The target is a universal stress protein from Chlamydiota, possibly one domain of a longer chain: MYQTILVALDLVKTETCPVLKKARELQKLTGGKIHLIHVVEQFYTYDTPPYPFDLNEIQDQVIEAAEEKLGKVAEEFNVPESRRYVPVGSAKERILEAAQEIKADLIVVGSHSRQGISYLILGSTANGVLHGATCDVLAVRAQ

The binder is a 90-residue miniprotein, and the first template is this starting design: GRIELARSPDTVIYIEQLPPRGRPGLQRYRATLERNGRAPIVINRDDVRSLSDALAVAAANFSLLAEVLPDPRDDLRRAIARIDRLRAAQ

Computed backbone of the complex, before any changes:
């Protein structure tokens, strides 16, 4: 049960730590392996003269920065490089694709609403993952 | 309408809602970084349910852009701080 756990991280906010900490607690109970994913958005430009700089170079540099940030978090939780993913595209699509590729039996995502609401409000990524997943999804409340 | 997130003499950062494309319950937003003498960098989200979700995506990507683009770095950091305040006010 829960032998392949895909954890979707937002590398910008401290909320990344609560999601991964909760997944680690669950992983300790199941003996499974944690995989980490952070999806980088595709950048675009308005293509008008004068012609644009090399957007692909900026995109590559952002991917490298995200890989470095993910690496620091992964090392803290002993997740090897072979279980870290930084794809580009739509977050929900890339998370679902990764889950299928690694045969994940659990996807862990964060929720973003904490402002005194008596019920859970999922962000668009978490909601999309819930609708498209063929495995269990754990939504971790941000404190 | 558009929401200005940061401005300096050489840089403007903002987010705007776009007209819907017939997907019920989904909203469209465009976050834009404009720099003098350069083409803008744009992040489109056609699949969010709130401004707060669009702002969270923008902040995550602005944080990464700030690490790789030194010229607008301070403007990007100010935009992220503005996003944090806007999301806290919900």

Everything I describe, shapes and outcomes alike, is what a structure prediction model expects; none of it has been measured, and real binding may differ.

## Round 1: Glu67→Asn

Now, when it comes to Glu67→Asn, binding to the target is predicted to get far worse. Residue 67 sits on the binder's first helix, where the template's Glu forms a salt bridge with the target's Lys69. Asn only grazes Lys69 and Ala65. The likely reason is that Asn is both shorter and uncharged, so it holds Lys69 poorly. The template keeps Glu67.

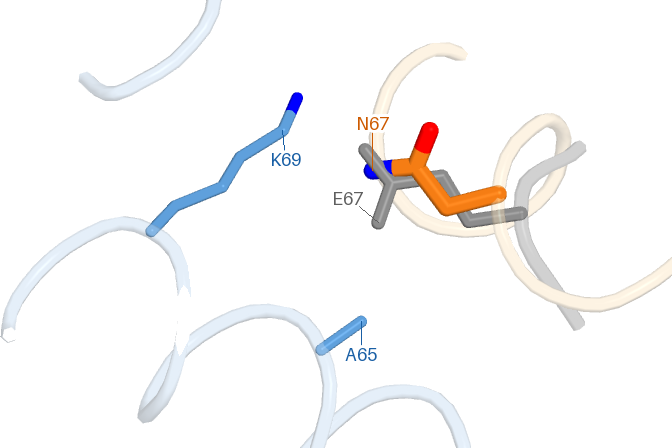
Close-up of Glu67→Asn, with the old side chain in gray, the new one in orange and the target's Ala65 and Lys69 in blue. Here and below, any dashes link polar atoms that lie close in one sampled model; only those that persist from model to model count as bonds in the text.

## Round 2: Val42→Ala

As long as Val42→Ala is included, the binder is predicted to outbind the template. This residue lies on a binder strand that pairs, backbone to backbone, with the target's Tyr44. That pairing survives, and so does the packing on Tyr44 and Tyr46. Ala is smaller, yet the listed contacts at this position are unchanged, so they don't really explain the gain. Ala42 joins the template.

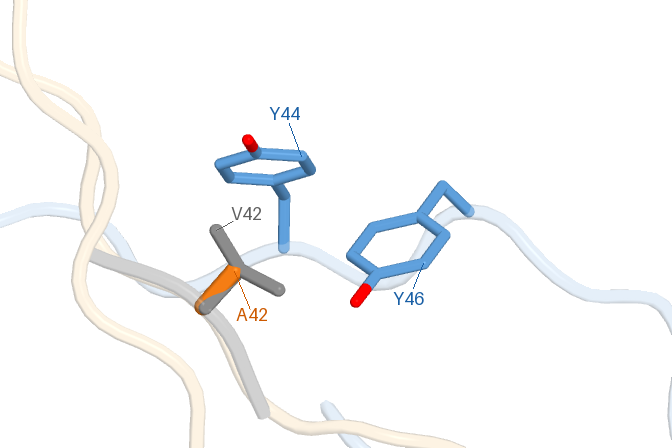
Close-up of Val42→Ala beside the target's Tyr44 and Tyr46.

## Round 3: Leu65→Ile

Leu65→Ile is predicted to render the binder neither more nor less potent at binding the target. On the first helix, the template's Leu packs against the target's Phe43 and Val62. Ile keeps Phe43 but loses Val62. Both side chains are greasy and similar in size, which may be why the swap costs so little. The template stays with Leu65.

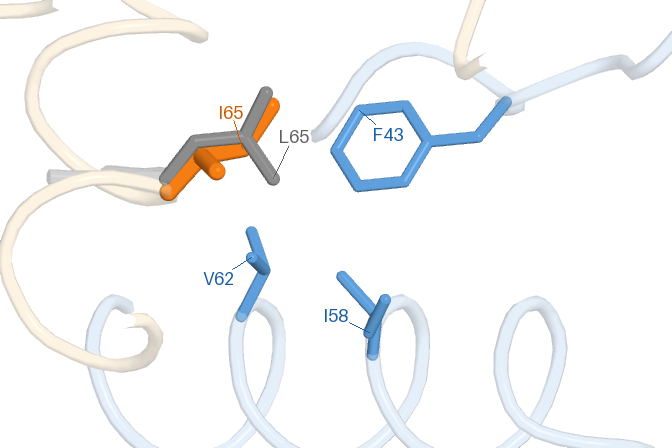
Close-up of Leu65→Ile with the target's Phe43, Ile58 and Val62.

## Round 4: Arg49→Met with Ala60→Ser

Relative to the template, Arg49→Met plus Ala60→Ser probably binds better, according to the model. Residue 49 is in a loop, and its backbone hydrogen bond to the target's Ser124 is there before and after. What Met adds is side-chain packing on Ser124 and Asn127. On the first helix, Ala60 packed on the target's Val12, while Ser60 makes only light contact with Asp10, Val12 and His38. Met's added packing may help, but the two mutations arrived together, so neither can claim the gain. Both go into the template.

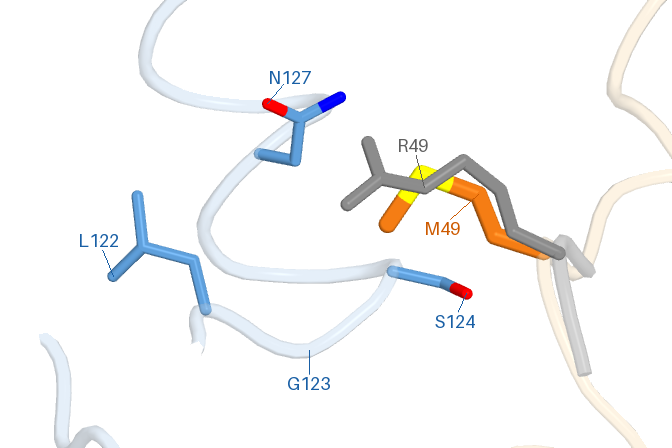
Close-up of Arg49→Met with the target's Leu122, Gly123, Ser124 and Asn127.

## Round 5: Asp53→Gly

Now, when it comes to Asp53→Gly, binding to the target is predicted to get worse. Asp53, on the first helix, packs on the target's Gly123 and Ser124 and makes two hydrogen bonds to Ser124, one of them to its backbone. Gly has no side chain to do any of this, and no steady contact remains at the position. That loss of polar contact is the probable cause. Asp53 stays in the template.

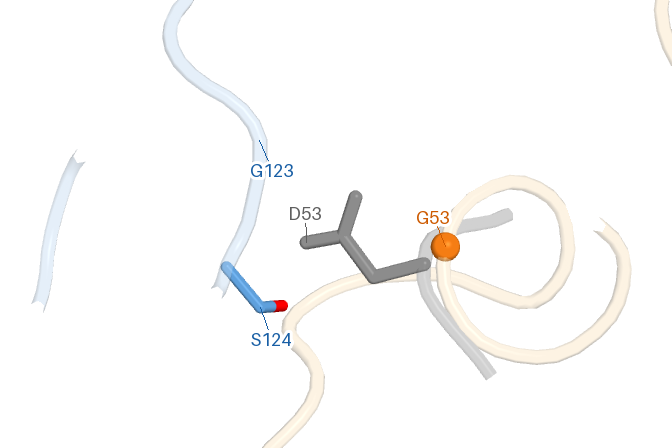
Close-up of Asp53→Gly with the target's Gly123 and Ser124.

## Round 6: Asp53→His

As long as Asp53→His is included, the binder is predicted to underperform the template. It's the same helix position, now with a bulkier polar side chain. Both hydrogen bonds to the target's Ser124 disappear, and His merely brushes His112 and Gly123. Being polar isn't enough here, it seems; His is larger than Asp and lacks its negative charge. The template again keeps Asp53.

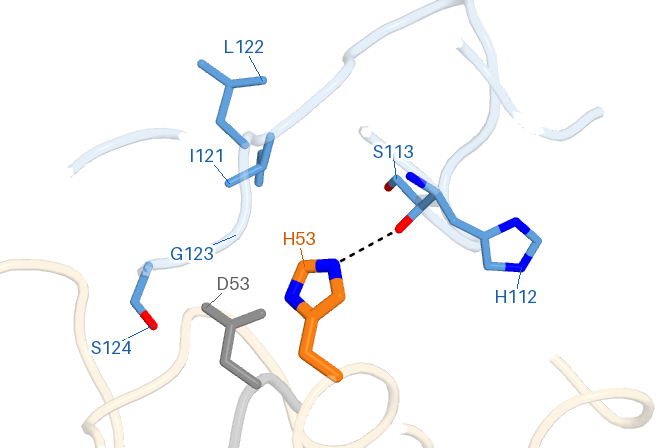
Close-up of Asp53→His with the target's His112, Ser113, Ile121, Leu122, Gly123 and Ser124.

## Round 7: Arg38→Ala with Arg45→Lys

Arg38→Ala together with Arg45→Lys is predicted to render the binder less potent at binding the target. Residue 38, in a loop, trades a faint touch on the target's Tyr51 for packing on Pro52. Residue 45, on the strand, had a salt bridge with the target's Glu41. Lys45 is still positive, but that bridge is gone; the residue pairs through its backbone with Gln42 and packs on Gln42 and Tyr44. Elsewhere, the binder's Ile41 loses its packing on Phe43. So the strand seems to have settled differently, and this round can't say which mutation is to blame. Neither is kept.

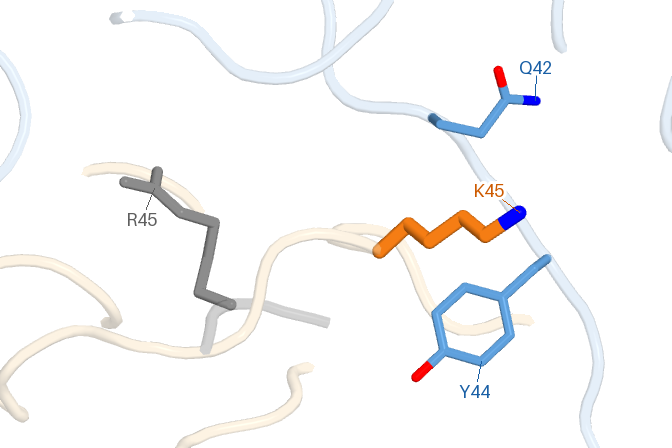
Close-up of Arg45→Lys, the earlier binder laid onto the new pose, with the target's Gln42 and Tyr44.

## Round 8: Val57→Ile with Asn61→Phe

Relative to the template, Val57→Ile plus Asn61→Phe probably binds worse, by the model's account. Both residues are on the first helix, facing the target's Glu41. Ile57 packs on Glu41 just as Val57 did. Asn61 used its side chain to hydrogen-bond the backbone of Glu41; Phe61 can't, and packs on Phe43 instead. Giving up a polar partner for a greasy one may be the cost, though the pair hasn't been separated yet. The template is unchanged.

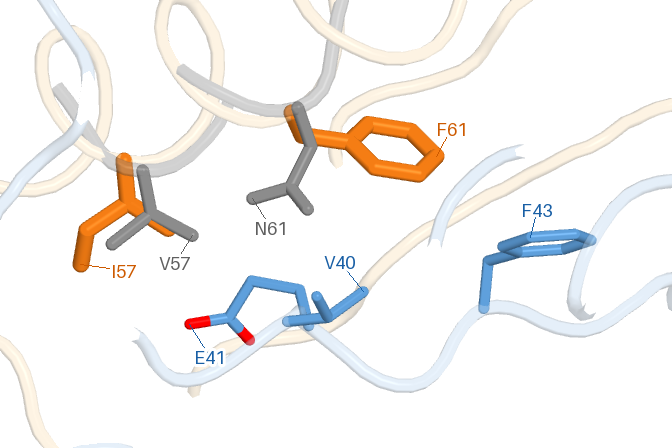
Close-up of Asn61→Phe and Val57→Ile with the target's Val40, Glu41 and Phe43.

## Round 9: Arg87→Leu

Now, when it comes to Arg87→Leu, binding to the target is predicted to stay about where it was. This residue is on the binder's second helix, at the edge. Arg87 only skims the target's His112, and Leu87 only skims Arg114. With so little contact on either side of the swap, there is probably not much to win or lose. The template keeps Arg87.

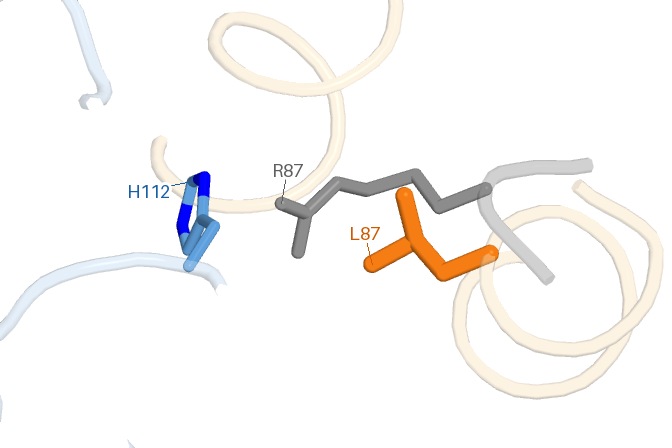
Close-up of Arg87→Leu near the target's His112.

## Round 10: Pro40→Ile with Asn61→His

As long as Pro40→Ile and Asn61→His are included, the binder is predicted to underperform the template. Pro40, in the loop before the strand, makes a backbone hydrogen bond to the target's Thr45; Ile40 loses it and packs on Phe53. His61, on the helix, still hydrogen-bonds the backbone of Glu41 and even gains packing on Val40 and Phe43. The lost bond at 40 may matter, but the contacts don't settle which mutation does the harm. Both are dropped.

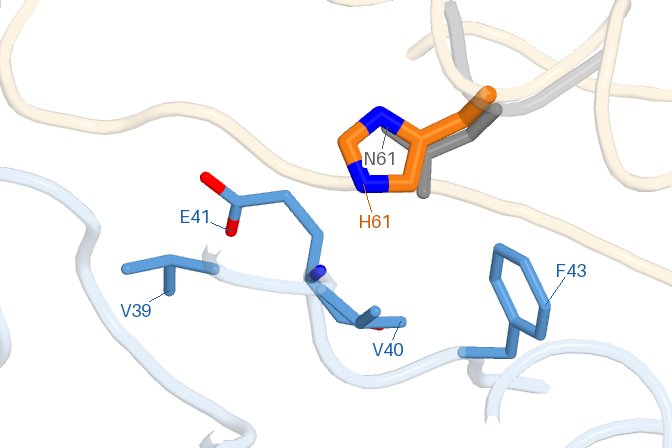
Close-up of Asn61→His with the target's Val39, Val40, Glu41 and Phe43.

## Round 11: Glu67→Met

Glu67→Met is predicted to render the binder neither more nor less potent at binding the target. We're back at the helix position from round 1. The salt bridge with the target's Lys69 goes, but Met packs on Lys69 and Ala65. Set beside the poor showing of Asn, this suggests that a long side chain can serve here even without the charge. The template holds on to Glu67.

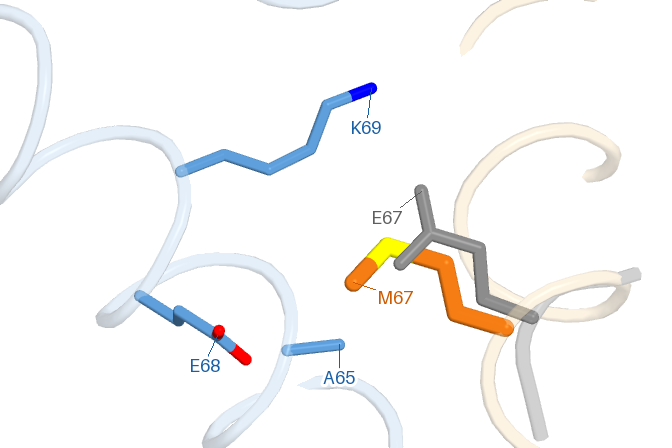
Close-up of Glu67→Met with the target's Ala65, Glu68 and Lys69.

## Round 12: Arg45→Leu

Relative to the template, Arg45→Leu probably binds better, the model suggests. On the strand, Arg45 has its salt bridge with the target's Glu41, and Leu45 has just a light touch on the same residue. On paper that is a loss, and the contacts don't explain the gain. It does suggest that the salt bridge isn't essential. Leu45 enters the template.

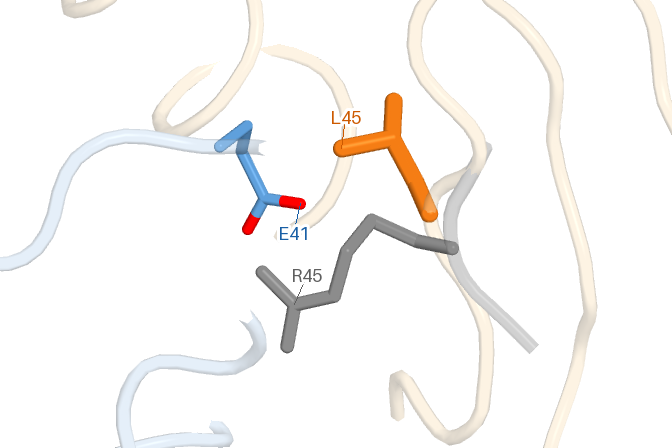
Close-up of Arg45→Leu with the target's Glu41.

## Round 13: Arg38→Ala with Asn44→Leu

Now, when it comes to Arg38→Ala plus Asn44→Leu, binding to the target is predicted to stay roughly level. Loop residue 38 has no steady partner on the target, before or after. On the strand, Asn44 lightly touches Glu41 and Tyr44, whereas Leu44 packs on Tyr44. Greasy against aromatic is reasonable chemistry, but here it brings no visible benefit. The template stays as it is.

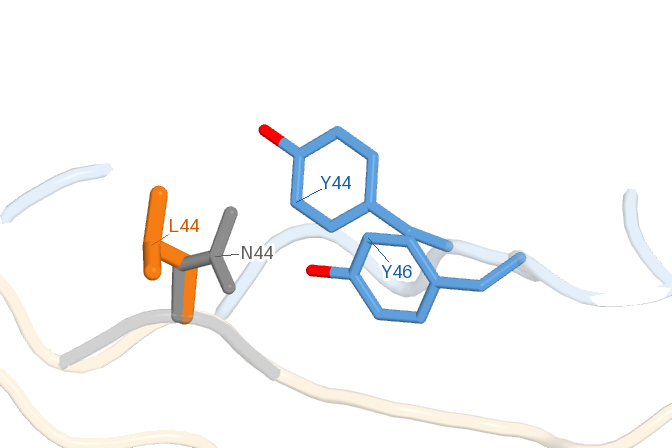
Close-up of Asn44→Leu with the target's Tyr44 and Tyr46.

## Round 14: Ala59→Gly

As long as Ala59→Gly is included, the binder is predicted to track the template closely. Residue 59 is on the first helix but has no steady contact with the target, as Ala or as Gly. Removing a small side chain that touches nothing across the interface would be expected to change little. Ala59 remains.

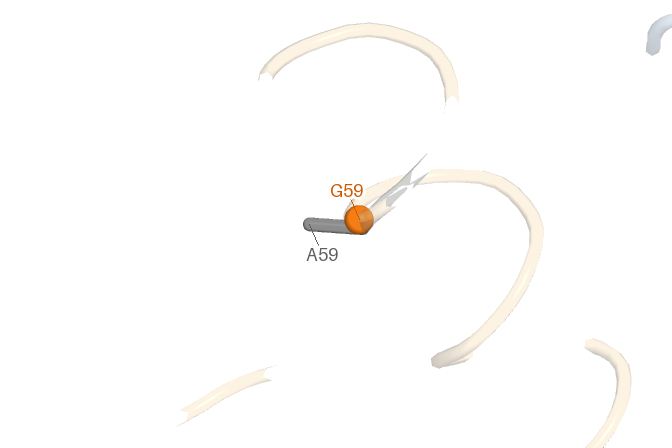
Close-up of Ala59→Gly, where no target residue is near enough to be drawn.

## Round 15: Val57→Ile

Val57→Ile, now on its own, is predicted to render the binder neither more nor less potent at binding the target. Val and Ile both pack on the target's Glu41 from the first helix, and they differ little in size or greasiness. That casts suspicion back on Asn61→Phe for the drop in round 8, although the template has changed since then. Val57 stays.

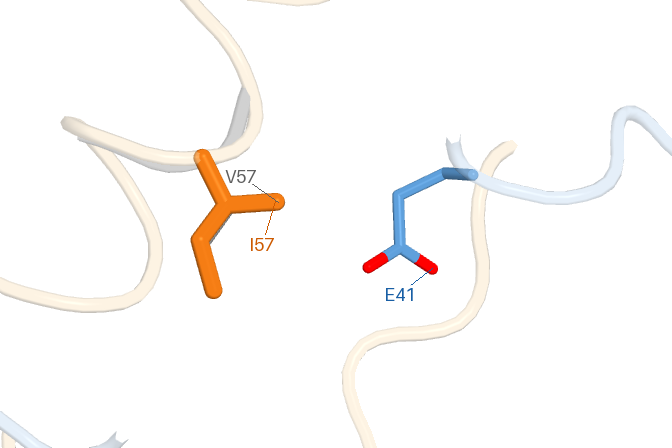
Close-up of Val57→Ile with the target's Glu41.

## Round 16: Asn44→Leu

Relative to the template, Asn44→Leu probably binds the same, as far as the model can tell. Alone on the strand, Leu44 again packs on the target's Tyr44, where Asn44 had only a light touch. Meanwhile the binder's Ile41 loses its packing on Ile58, which may offset the gain. The template keeps Asn44.

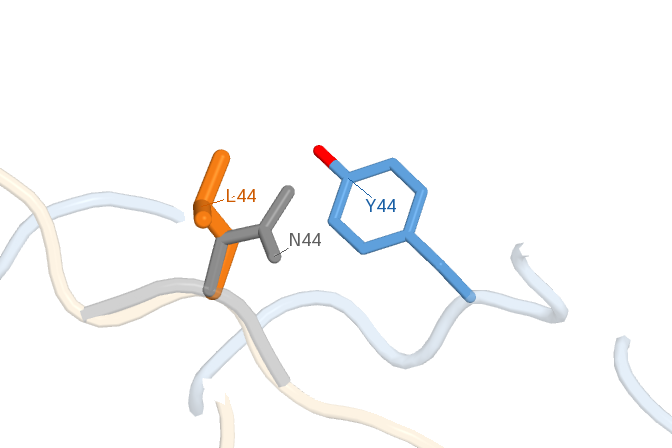
Close-up of Asn44→Leu with the target's Tyr44.

## Round 17: Asp53→Gln with Ser63→Glu

Now, when it comes to Asp53→Gln plus Ser63→Glu, binding to the target is predicted to get worse. Both are on the first helix. Gln53 still packs on the target's Gly123, but the hydrogen bonds to Ser124 are lost, and the binder's Met49 lets go of Ser124 too. Glu63 moves from a faint touch on Lys69 to packing on Val12. Losing Asp's short, charged side chain is a plausible cause, given rounds 5 and 6, but Glu63 can't be cleared. Neither is kept.

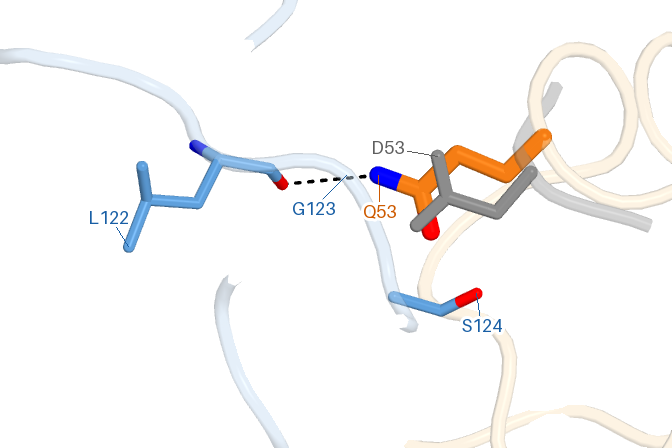
Close-up of Asp53→Gln with the target's Leu122, Gly123 and Ser124.

## Round 18: Arg38→Ala

As long as Arg38→Ala is included, the binder is predicted to keep pace with the template. Arg38 has no steady partner on the target; Ala38 picks up a backbone hydrogen bond to Tyr51, with no visible payoff. Since Arg's side chain wasn't holding anything, trimming it probably costs nothing. Arg38 stays.

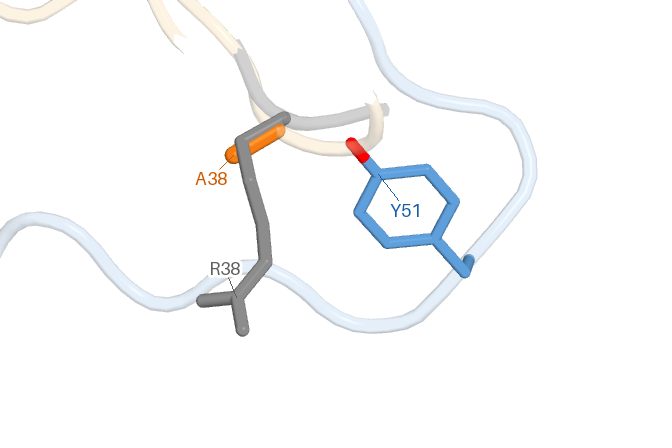
Close-up of Arg38→Ala with the target's Tyr51.

## What this target wants

The overall best is therefore the template from round 12, carrying Val42→Ala, Arg49→Met, Ala60→Ser and Arg45→Leu, and it is predicted to bind far better than the starting design: GRIELARSPDTVIYIEQLPPRGRPGLQRYRATLERNGRAPIAINLDDVMSLSDALAVAASNFSLLAEVLPDPRDDLRRAIARIDRLRAAQ

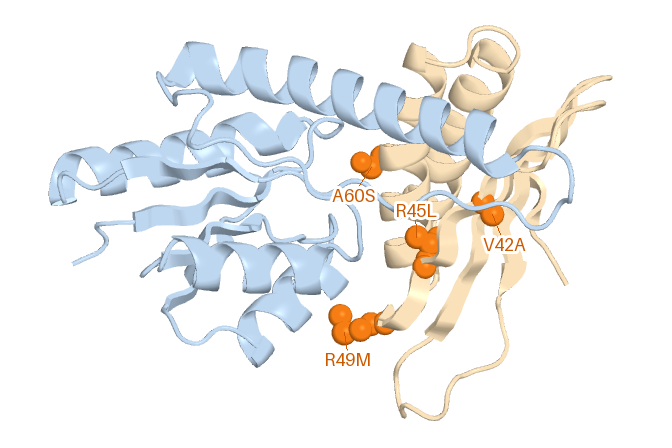
The whole final complex, target in pale blue and binder in pale orange, with the side chains that differ from the start shown as orange spheres.

So what do the predictions favor? First, Asp at 53, hydrogen-bonded to the target's Ser124. Gly and His each did worse there, and so did Gln, though it had company. Asn at 61, reaching the backbone of Glu41, also looks worth keeping; both replacements coincided with a drop, but each came with a second mutation, and the case against Phe is stronger than the case against His.

At 67, facing Lys69, favor a long side chain: Glu or Met, not Asn. On the strand, small Ala suits 42 beside the tyrosines, and Leu suits 45 better than Arg. Lys at 45 is doubtful, since it fell alongside a mutation at 38 that later looked harmless. Met at 49 is favored near Ser124 and Asn127, but only as a pair with Ser60.

The binder's Ile41, Ile43, Leu64 and Val68 cover a largely greasy patch around Phe43, Leu55, Ile58 and Val62. They were never mutated, so keeping them greasy is a sensible guess, not a tested lesson. Positions 38, 44, 57, 59, 65 and 87 tolerated the swaps they were given on their own. And the broadest caution is this: a new contact, even a good-looking one, didn't reliably bring better predicted binding.